# A helical minibinder against a fungal adenylate kinase isoenzyme 6 homolog

The binder covered a largely helical surface on the adenylate kinase isoenzyme 6 homolog from Dikarya, where exposed hydrophobic side chains lay among acidic and other polar groups. All structures and outcomes here were computed rather than measured, so every effect on binding is a prediction.

Target sequence: MPRKQPNIVVTGTPGVGKTSHCELLTSSTGLTHLSMNTIVKEKGCHEGWDEEYQSYTVDEDKLLDVLEDSYDVPTTGGYILDWHACDIFPESWIDLVVVLRTDSTKLYDRLKARKYSERKLQENLDSEIMEVLLQEAREGFPGEGMVVELRSDEADEIEGNVQRITEWVSKWKEDREVQDDDDGD

Starting binder: MSRAERKRQQEELRRRADPILKRIFAAREAGGISPEEAAALVAEIEEQFAGNPPKEQLLRIVRSLL

Predicted starting complex, target first:
């Protein structure tokens, strides 16, 4: 049986507002927000702390195992997968990839406020201006309409983005319900 | 273009962009950039990134410092 609820990746460089979008999406869609950072830490999906980057070295295979075995992501569905990447998720698990983009000057200021090391800050800015995530999303999820690029420079854009995604979720669920309805005749 | 070729191109463009980004944000921390410095950066960016994704973003940042 195909899943009856969609799985959505919300991705973007750290600082673009992924968490804010996901929190509002949870409220508006009823989908369950899964923070990959939280799962990596709480479920031990890592190989330890990297002092140079001030982050966990993620064990991607273990993370995917947890998502499949503990959350049943591919079968149950209904998750918002919040992560700064997207290429680890199998294409068959995902119904929409949202790539959030933020102006590089604003992103710089947000990352400085987070006290990122100069190296970590520089790598994230380089990736953002190179459009690495967008290219990876389009490469990994080539289906028509699978990847949506949304701007997140200002707080008032978040609500419009959330409404657009919420409308997509409603239509996706409607299409699945129509497919499952018996003929009443 | 293969995935490996695309990743190699991305890495090369990143190597070119990294020092330019450092110069731009150092100038911002110092209170801005002179029009002469901005013109030099614009010329360098146009030369190094013609037809590639980082060009327009880098130019936008330089202009914002004026």
């Amino acid at each position: 049986m195909p899943r009856k609820q969609p799985n959505i990746v919300v991705t973007g460089t750290p600082g673009v507002g992924k968490t804010s979008h996901c929190e509002l999406l949870t409220s508006s869609t009823g989908l369950t927000h899964l923070s990959m950072n939280t799962i990596v830490k709480e479920k031990g999906c890592h190989e330890g702390w990297d002092e140079e980057y001030q982050s966990y070295t993620v064990d991607e295979d273990k993370l995917l195992d947890v998502l499949e075995d503990s959350y049943d992501v591919p079968t149950t569905g209904g998750y918002i997968l919040d992560w700064h990447a997207c290429d680890i998720f199998p294409e068959s698990w995902i119904d929409l990839v949202v790539v959030l983009r933020t102006d590089s000057t604003k992103l710089y200021d947000r990352l400085k406020a987070r006290k990122y090391s100069e190296r970590k800050l520089q790598e994230n800015l380089d990736s953002e201006i190179m459009e690495v995530l967008l290219q990876e999303a389009r490469e990994g999820f080539p289906g028509e309409g699978m990847v949506v690029e949304l701007r997140s420079d200002e707080a008032d854009e978040i609500e419009g983005n959330v409404q657009r995604i919420t409308e997509w979720v409603s239509k996706w669920k409607e299409d699945r319900e129509v497919q499952d309805d018996d003929d009443g005749d | 273009m293969s995935r490996a070729e695309r990743k190699r191109q991305q890495e090369e463009l990143r190597r070119r962009a990294d020092p330019i980004l450092k110069r731009i944000f150092a100038a911002r921390e110092a209170g801005g950039i002179s029009p002469e410095e901005a013109a030099a950066l614009v010329a360098e960016i146009e030369e190094q990134f013609a037809g590639n994704p980082p060009k327009e973003q880098l130019l936008r940042i330089v202009r914002s410092l004026l």

The binder had 66 residues, and every residue numbered above 100 belongs to the target. At the start, binder helix 1 stretched from the target's Glu139 to its Tyr108 and Asp109, while helix 3 rested against Ile129 and Met130. A script chose the changes, and each variant was built on and compared with the incumbent, the best design up to that point.

## 1. R3Y + R6V + Q57V

R3Y + R6V + Q57V scored far below the starting design. In helix 1, Arg3 and Arg6 had formed salt bridges with the target's Glu139. In helix 3, Gln57 had hydrogen-bonded to Ser104 and touched Ile129. The replacements lacked those charges and that amide, a plausible cost, but the variant gave no reliable pose to inspect.

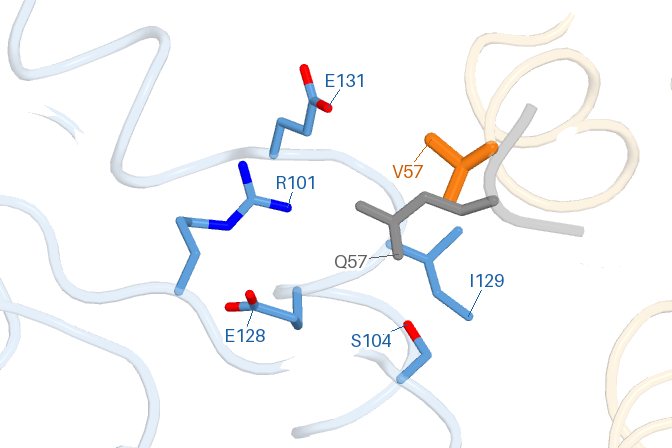
Q57V near target Ser104, Ile129 and Glu131, with the old side chain gray, the new one orange and target residues blue. In every panel, a dashed line is a polar contact in that particular model; some don't hold up in repeat predictions, and the text doesn't count them.

## 2. R28K + I61Y

Computed binding went down with R28K + I61Y. Arg28 in helix 1 had paired with the target's Asp109, while Ile61 in helix 3 had only grazed Ser104 and Thr105. Lysine kept the charge and tyrosine added bulk, but the binder's placement was too uncertain to show what either did.

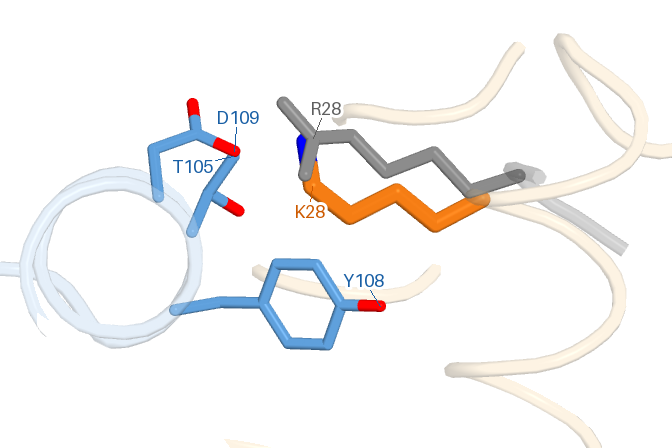
R28K beside target Thr105, Tyr108 and Asp109.

## 3. F25M + R28Y + I61Q

F25M + R28Y + I61Q left predicted binding about level, and the starting design stayed. Phe25 in helix 1 had lain against the target's Thr105 and Tyr108, whereas Met25 met Tyr108, Leu121 and Gln122. Tyr28 traded the Asp109 salt bridge for contact with Thr105, Tyr108 and Leu125, and Gln61 hydrogen-bonded to Ser104. Gains and losses may have cancelled, with the new ring covering for the old.

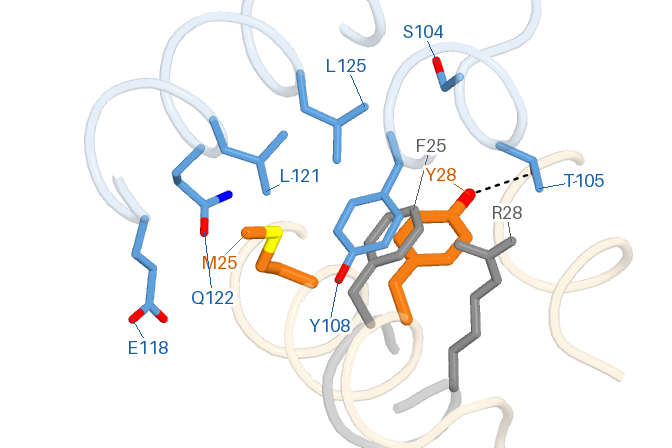
F25M and R28Y among target Thr105, Tyr108, Leu121, Gln122 and Leu125.

## 4. N52T

N52T made essentially no difference to computed binding and was set aside. Neither asparagine nor threonine at this binder loop position held a lasting contact with the target, consistent with the flat result.

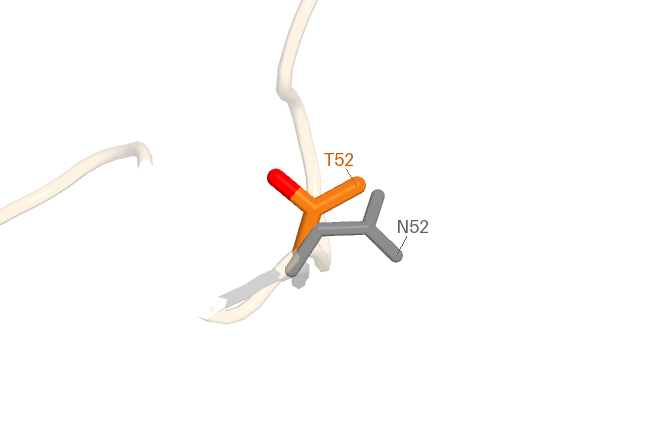
N52T, with no target residue near enough to draw.

## 5. D18S

D18S brought a predicted gain and became the incumbent. Asp18 in helix 1 had hydrogen-bonded to the target's Gln122, but sat close to the like charge of Asp126. Ser18 hydrogen-bonded to Asp126 and reached Gln122 through its backbone. Replacing a repelled carboxylate with a small hydrogen-bond donor probably explained the gain.

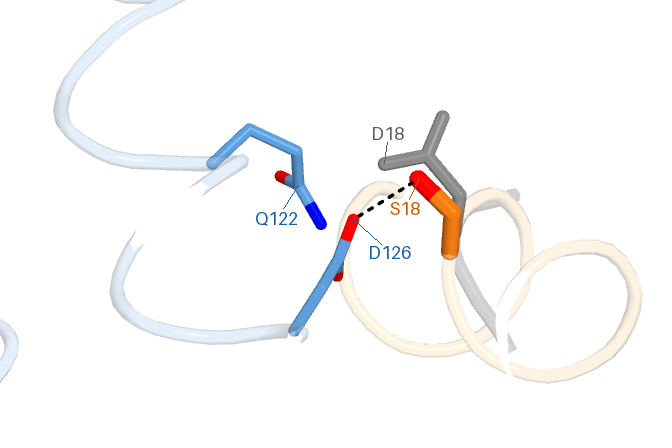
D18S beside target Gln122 and Asp126.

## 6. A17L + N52T

Predicted binding was much stronger with A17L + N52T, and both changes were carried forward. Ala17 in helix 1 had scarcely reached the target's Met130, but Leu17 nestled against Asp126, Ile129 and Met130. Nearby, binder Arg14 gained a salt bridge to Asp126 and a hydrogen bond to Ser127. Since Thr52 made no lasting contact and had been neutral alone, leucine's coverage of the hydrophobic patch was the likely cause.

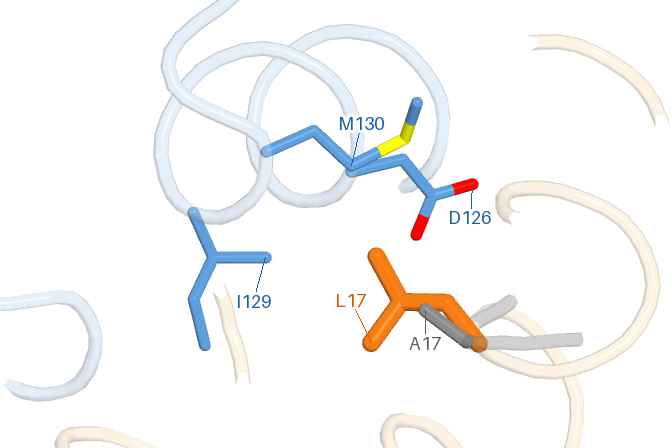
A17L against target Asp126, Ile129 and Met130.

## 7. R3N + L17I + R28K

R3N + L17I + R28K scored below the new incumbent. Ile17 still met the target's Ile129 and Met130 but lost Asp126. Asn3 hydrogen-bonded to Glu139, which Arg3 by then only brushed, and Lys28 kept the Asp109 bridge while shifting from Thr105 to Tyr108. Isoleucine, branching nearer the backbone, may have fitted less well, though its effect was not isolated.

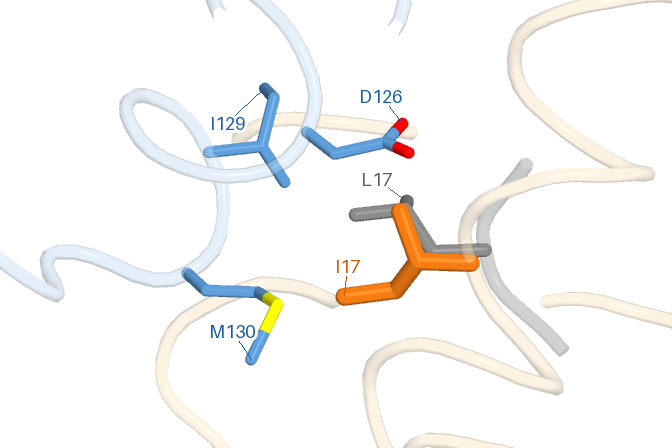
L17I against target Asp126, Ile129 and Met130.

## 8. R6L + R14M

R6L + R14M produced a large predicted loss. Leu6 gave up the salt bridge to the target's Glu139. Met14 still lay against Asp126 and Met130, but without arginine's bridge to Asp126 or its hydrogen bonds to Ser127 and the Glu123 backbone. Nonpolar contact seemed a poor substitute for charge pairing on this acidic surface.

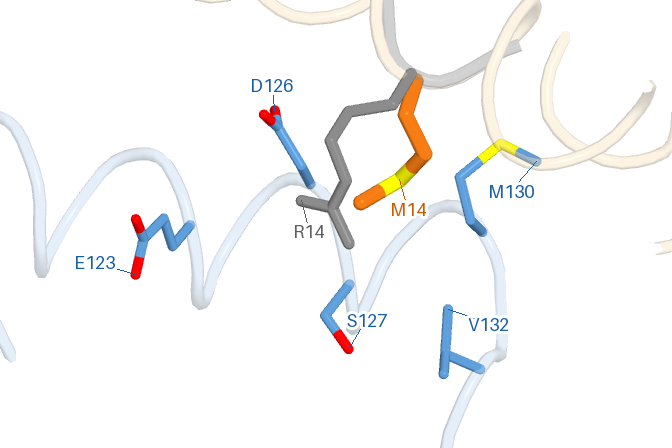
R14M among target Glu123, Asp126, Ser127 and Met130.

## 9. R14H + L17N

With R14H + L17N, computed binding went down sharply. No trustworthy pose emerged, leaving only chemical inference. Histidine, shorter and mostly uncharged, was unlikely to reproduce Arg14's polar network around the target's Asp126, and asparagine put an amide where Leu17 had covered Ile129 and Met130.

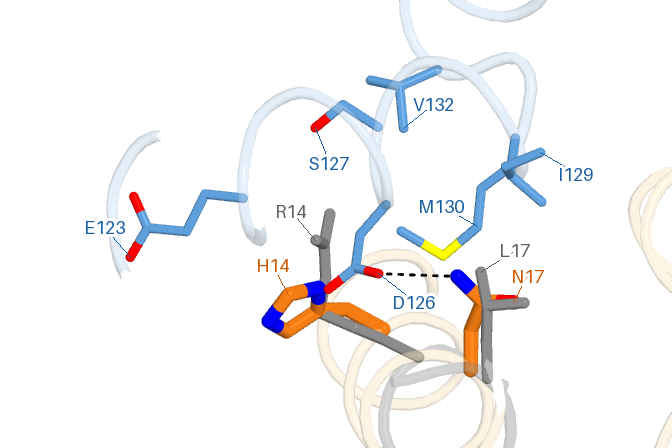
R14H and L17N near target Asp126, Ser127, Ile129 and Met130.

## 10. K22H + F25M + R28K

K22H + F25M + R28K was predicted to diminish binding greatly. In helix 1, His22 only skimmed the target's Gln122, where Lys22 had rested. Met25 kept Tyr108 but exchanged Ser104 and Thr105 for Leu121 and Gln122. Lys28 held Asp109 but also left Thr105. F25M had been tolerated in variant 3, perhaps because Tyr28 covered Thr105 there, although other residues differed too.

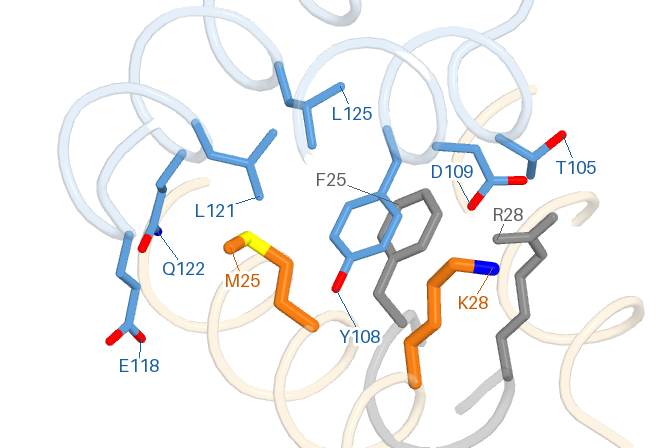
F25M and R28K near target Thr105, Tyr108, Asp109, Leu121 and Gln122.

## 11. K22Y + F25V

Predicted binding was far weaker for K22Y + F25V. Tyr22 made only glancing contact with the target's Gln122, and Val25 retained Tyr108 without reaching Ser104 or Thr105. The hydrogen bonds from binder Arg14 to the Glu123 backbone and from Ser18 to Asp126 also disappeared, suggesting a disturbance that spread along helix 1.

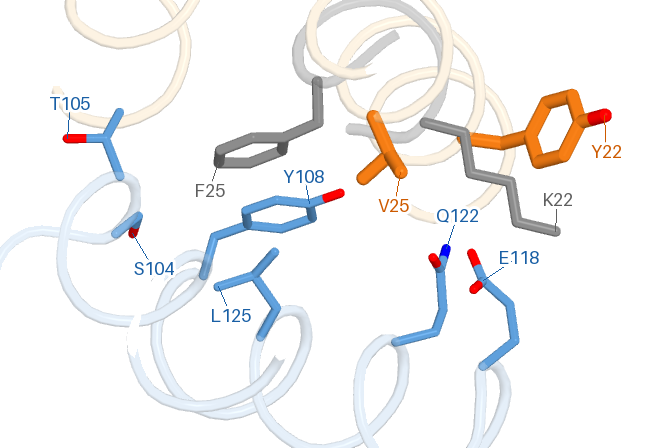
F25V and K22Y near target Ser104, Thr105, Tyr108 and Gln122.

## 12. R3I + K22R + F25N

The R3I + K22R + F25N variant scored far below the incumbent. Binder position 3 remained marginal, Arg22 lost hold of the target's Gln122, and Asn25 touched only Tyr108. Arg14 also lost its Asp126 bridge. A small polar residue probably covered less surface than the Phe25 ring, but position 22 had again changed alongside it.

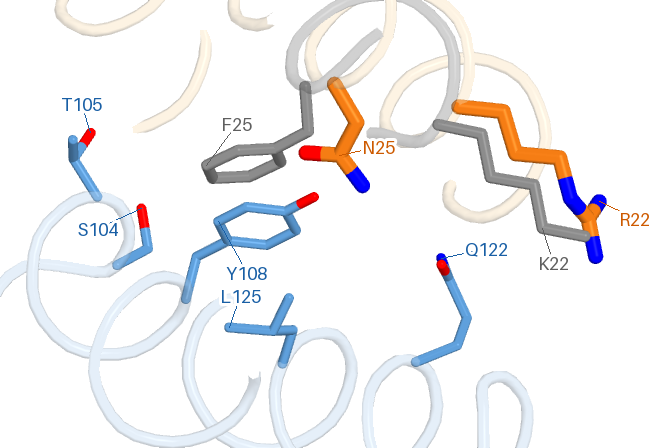
F25N and K22R near target Thr105, Tyr108, Gln122 and Leu125.

## 13. L41M + A43R + K55F

Computed binding went up with L41M + A43R + K55F, and all three joined the incumbent. Positions 41 and 43 in helix 2 and position 55 in helix 3 had no persistent target contact before or after. Binder Pro53 newly touched Met130, but the contacts did not otherwise explain the gain.

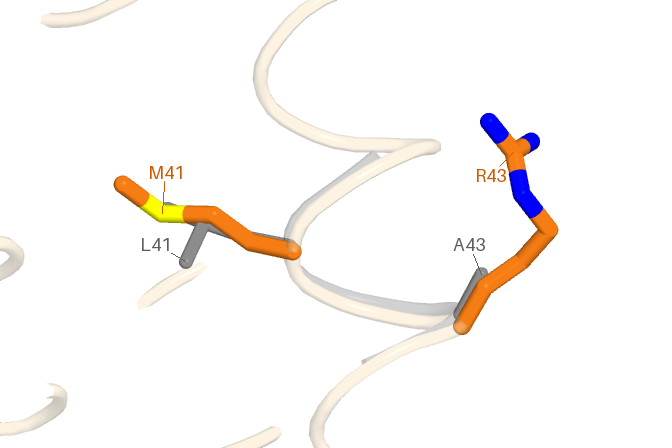
L41M and A43R, with no target residue within drawing range.

## 14. R14Q

R14Q alone caused a large predicted loss. Gln14 still leaned on the target's Asp126, but the salt bridge, the Met130 contact and the hydrogen bonds to Ser127 and the Glu123 backbone were gone. This isolated the importance of Arg14 and suggested that the site needed its reach and positive charge, beyond polarity alone.

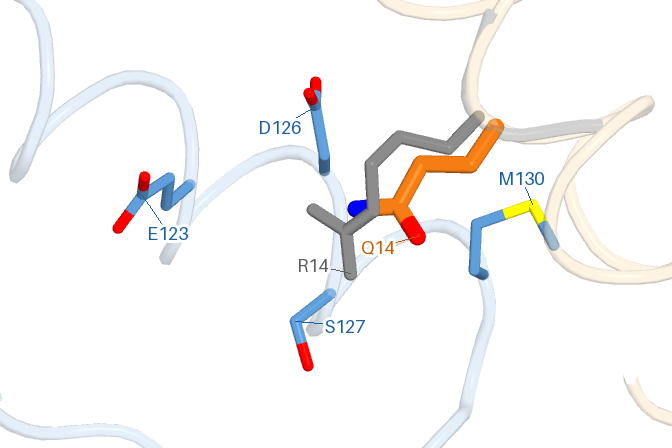
R14Q among target Glu123, Asp126, Ser127 and Met130.

## 15. L21N + R28K

L21N + R28K made predicted binding weaker. Leu21 in helix 1 had fitted against the target's Leu125, Asp126 and Ile129, whereas Asn21 offered only a hydrogen bond to Asp126. Lys28 preserved the Thr105 contact and Asp109 bridge and added Tyr108. Lost hydrophobic contact therefore seemed the likelier cause, though a cost from lysine remained possible.

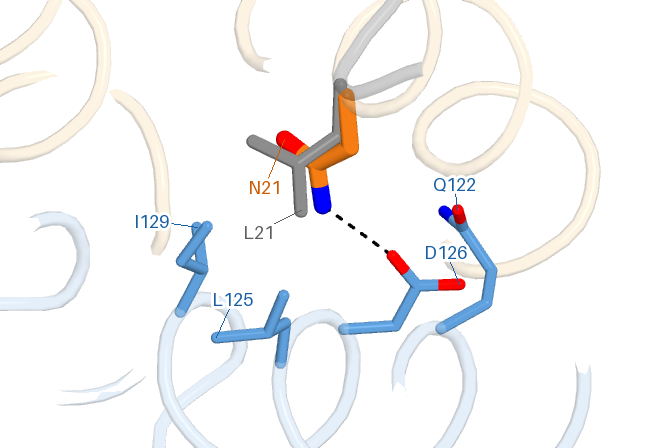
L21N beside target Leu125, Asp126 and Ile129.

## 16. R6H

On its own, R6H sent computed binding steeply down. Arg6 had lain against the target's Glu139 and formed a salt bridge with it, while His6 found no stable partner. Binder Gln10, Pro53 and Pro54 all lost contact with Met130, so this outlying charge pair may have helped seat the wider interface.

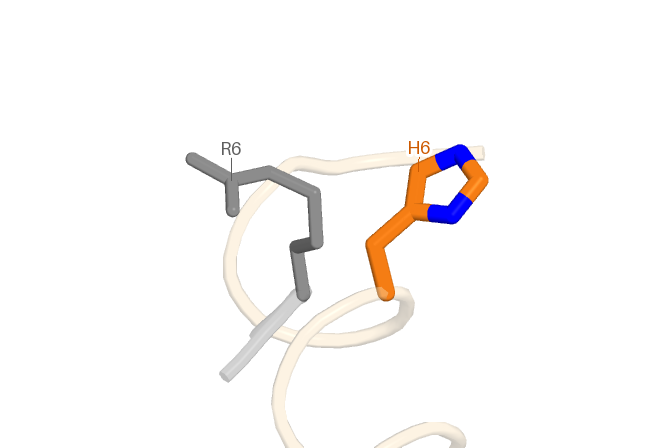
R6H, with the old binder overlaid on the new pose and no target residue close enough to draw.

## 17. Q10M + Q57E

Q10M + Q57E scored below the incumbent. Met10 in helix 1 still touched the target's Met130 but lost the hydrogen bond to Gln135. Glu57 kept the hydrogen bonds to Ser104, yet left Ile129 and brought a negative charge near Asp103. Either the missing bond or the repulsion could have contributed.

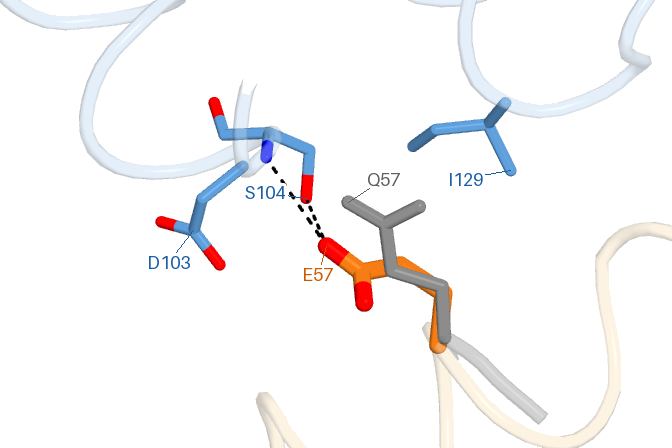
Q57E beside target Asp103, Ser104 and Ile129.

## 18. R6S + F25Y + I61M

A large predicted loss followed R6S + F25Y + I61M. Ser6 lost the bridge to the target's Glu139, Tyr25 kept Tyr108 and Leu125 but left Ser104 and Thr105, and Met61 shifted from Thr105 to Ser104. Given variant 16, removing Arg6 may have been enough, so tyrosine and methionine could not be judged separately.

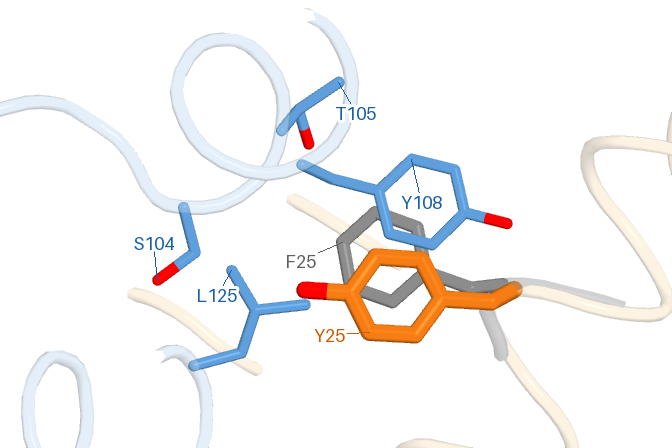
F25Y among target Ser104, Thr105, Tyr108 and Leu125.

## The final design

Variant 13 was the best overall, carrying A17L + D18S + L41M + A43R + N52T + K55F. Its predicted binding was far stronger than the starting design's, and its interface was modelled with confidence.

Final binder: MSRAERKRQQEELRRRLSPILKRIFAAREAGGISPEEAAAMVREIEEQFAGTPPFEQLLRIVRSLL

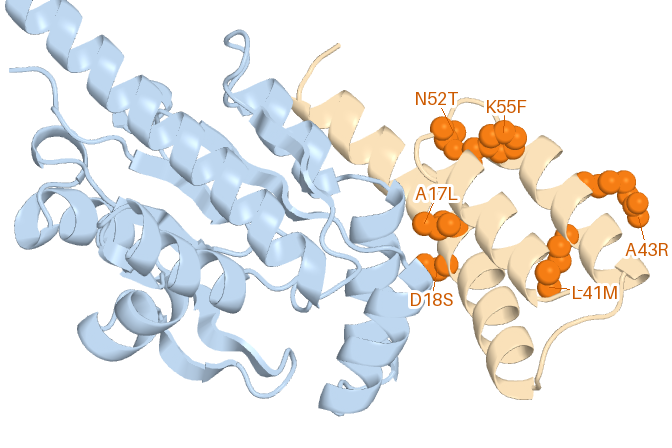
The final complex, with the target pale blue, the binder pale orange and side chains that differ from the start as orange spheres.

## What the predictions favored on this target

The predictions favored arginine at binder positions 6 and 14, paired with the target's Glu139 and Asp126. A single replacement at either was very costly. They also favored leucine at 17, over Ile129 and Met130, and a small, neutral hydrogen-bond donor at 18, facing Asp126.

Less directly, combined changes supported hydrophobic Leu21 against Leu125 and Ile129, aromatic Phe25 against Thr105 and Tyr108, and neutral amides at 10 and 57 for hydrogen bonds to Gln135 and Ser104. They also argued for keeping Lys22 and Arg28. Every variant containing R28K scored lower, though that change was never tested alone.

The predictions disfavored acidic side chains near the target's Asp126 and possibly Asp103, polar residues in place of the central leucines, and small residues at binder position 25. Above all, they disfavored giving up Arg6 or Arg14.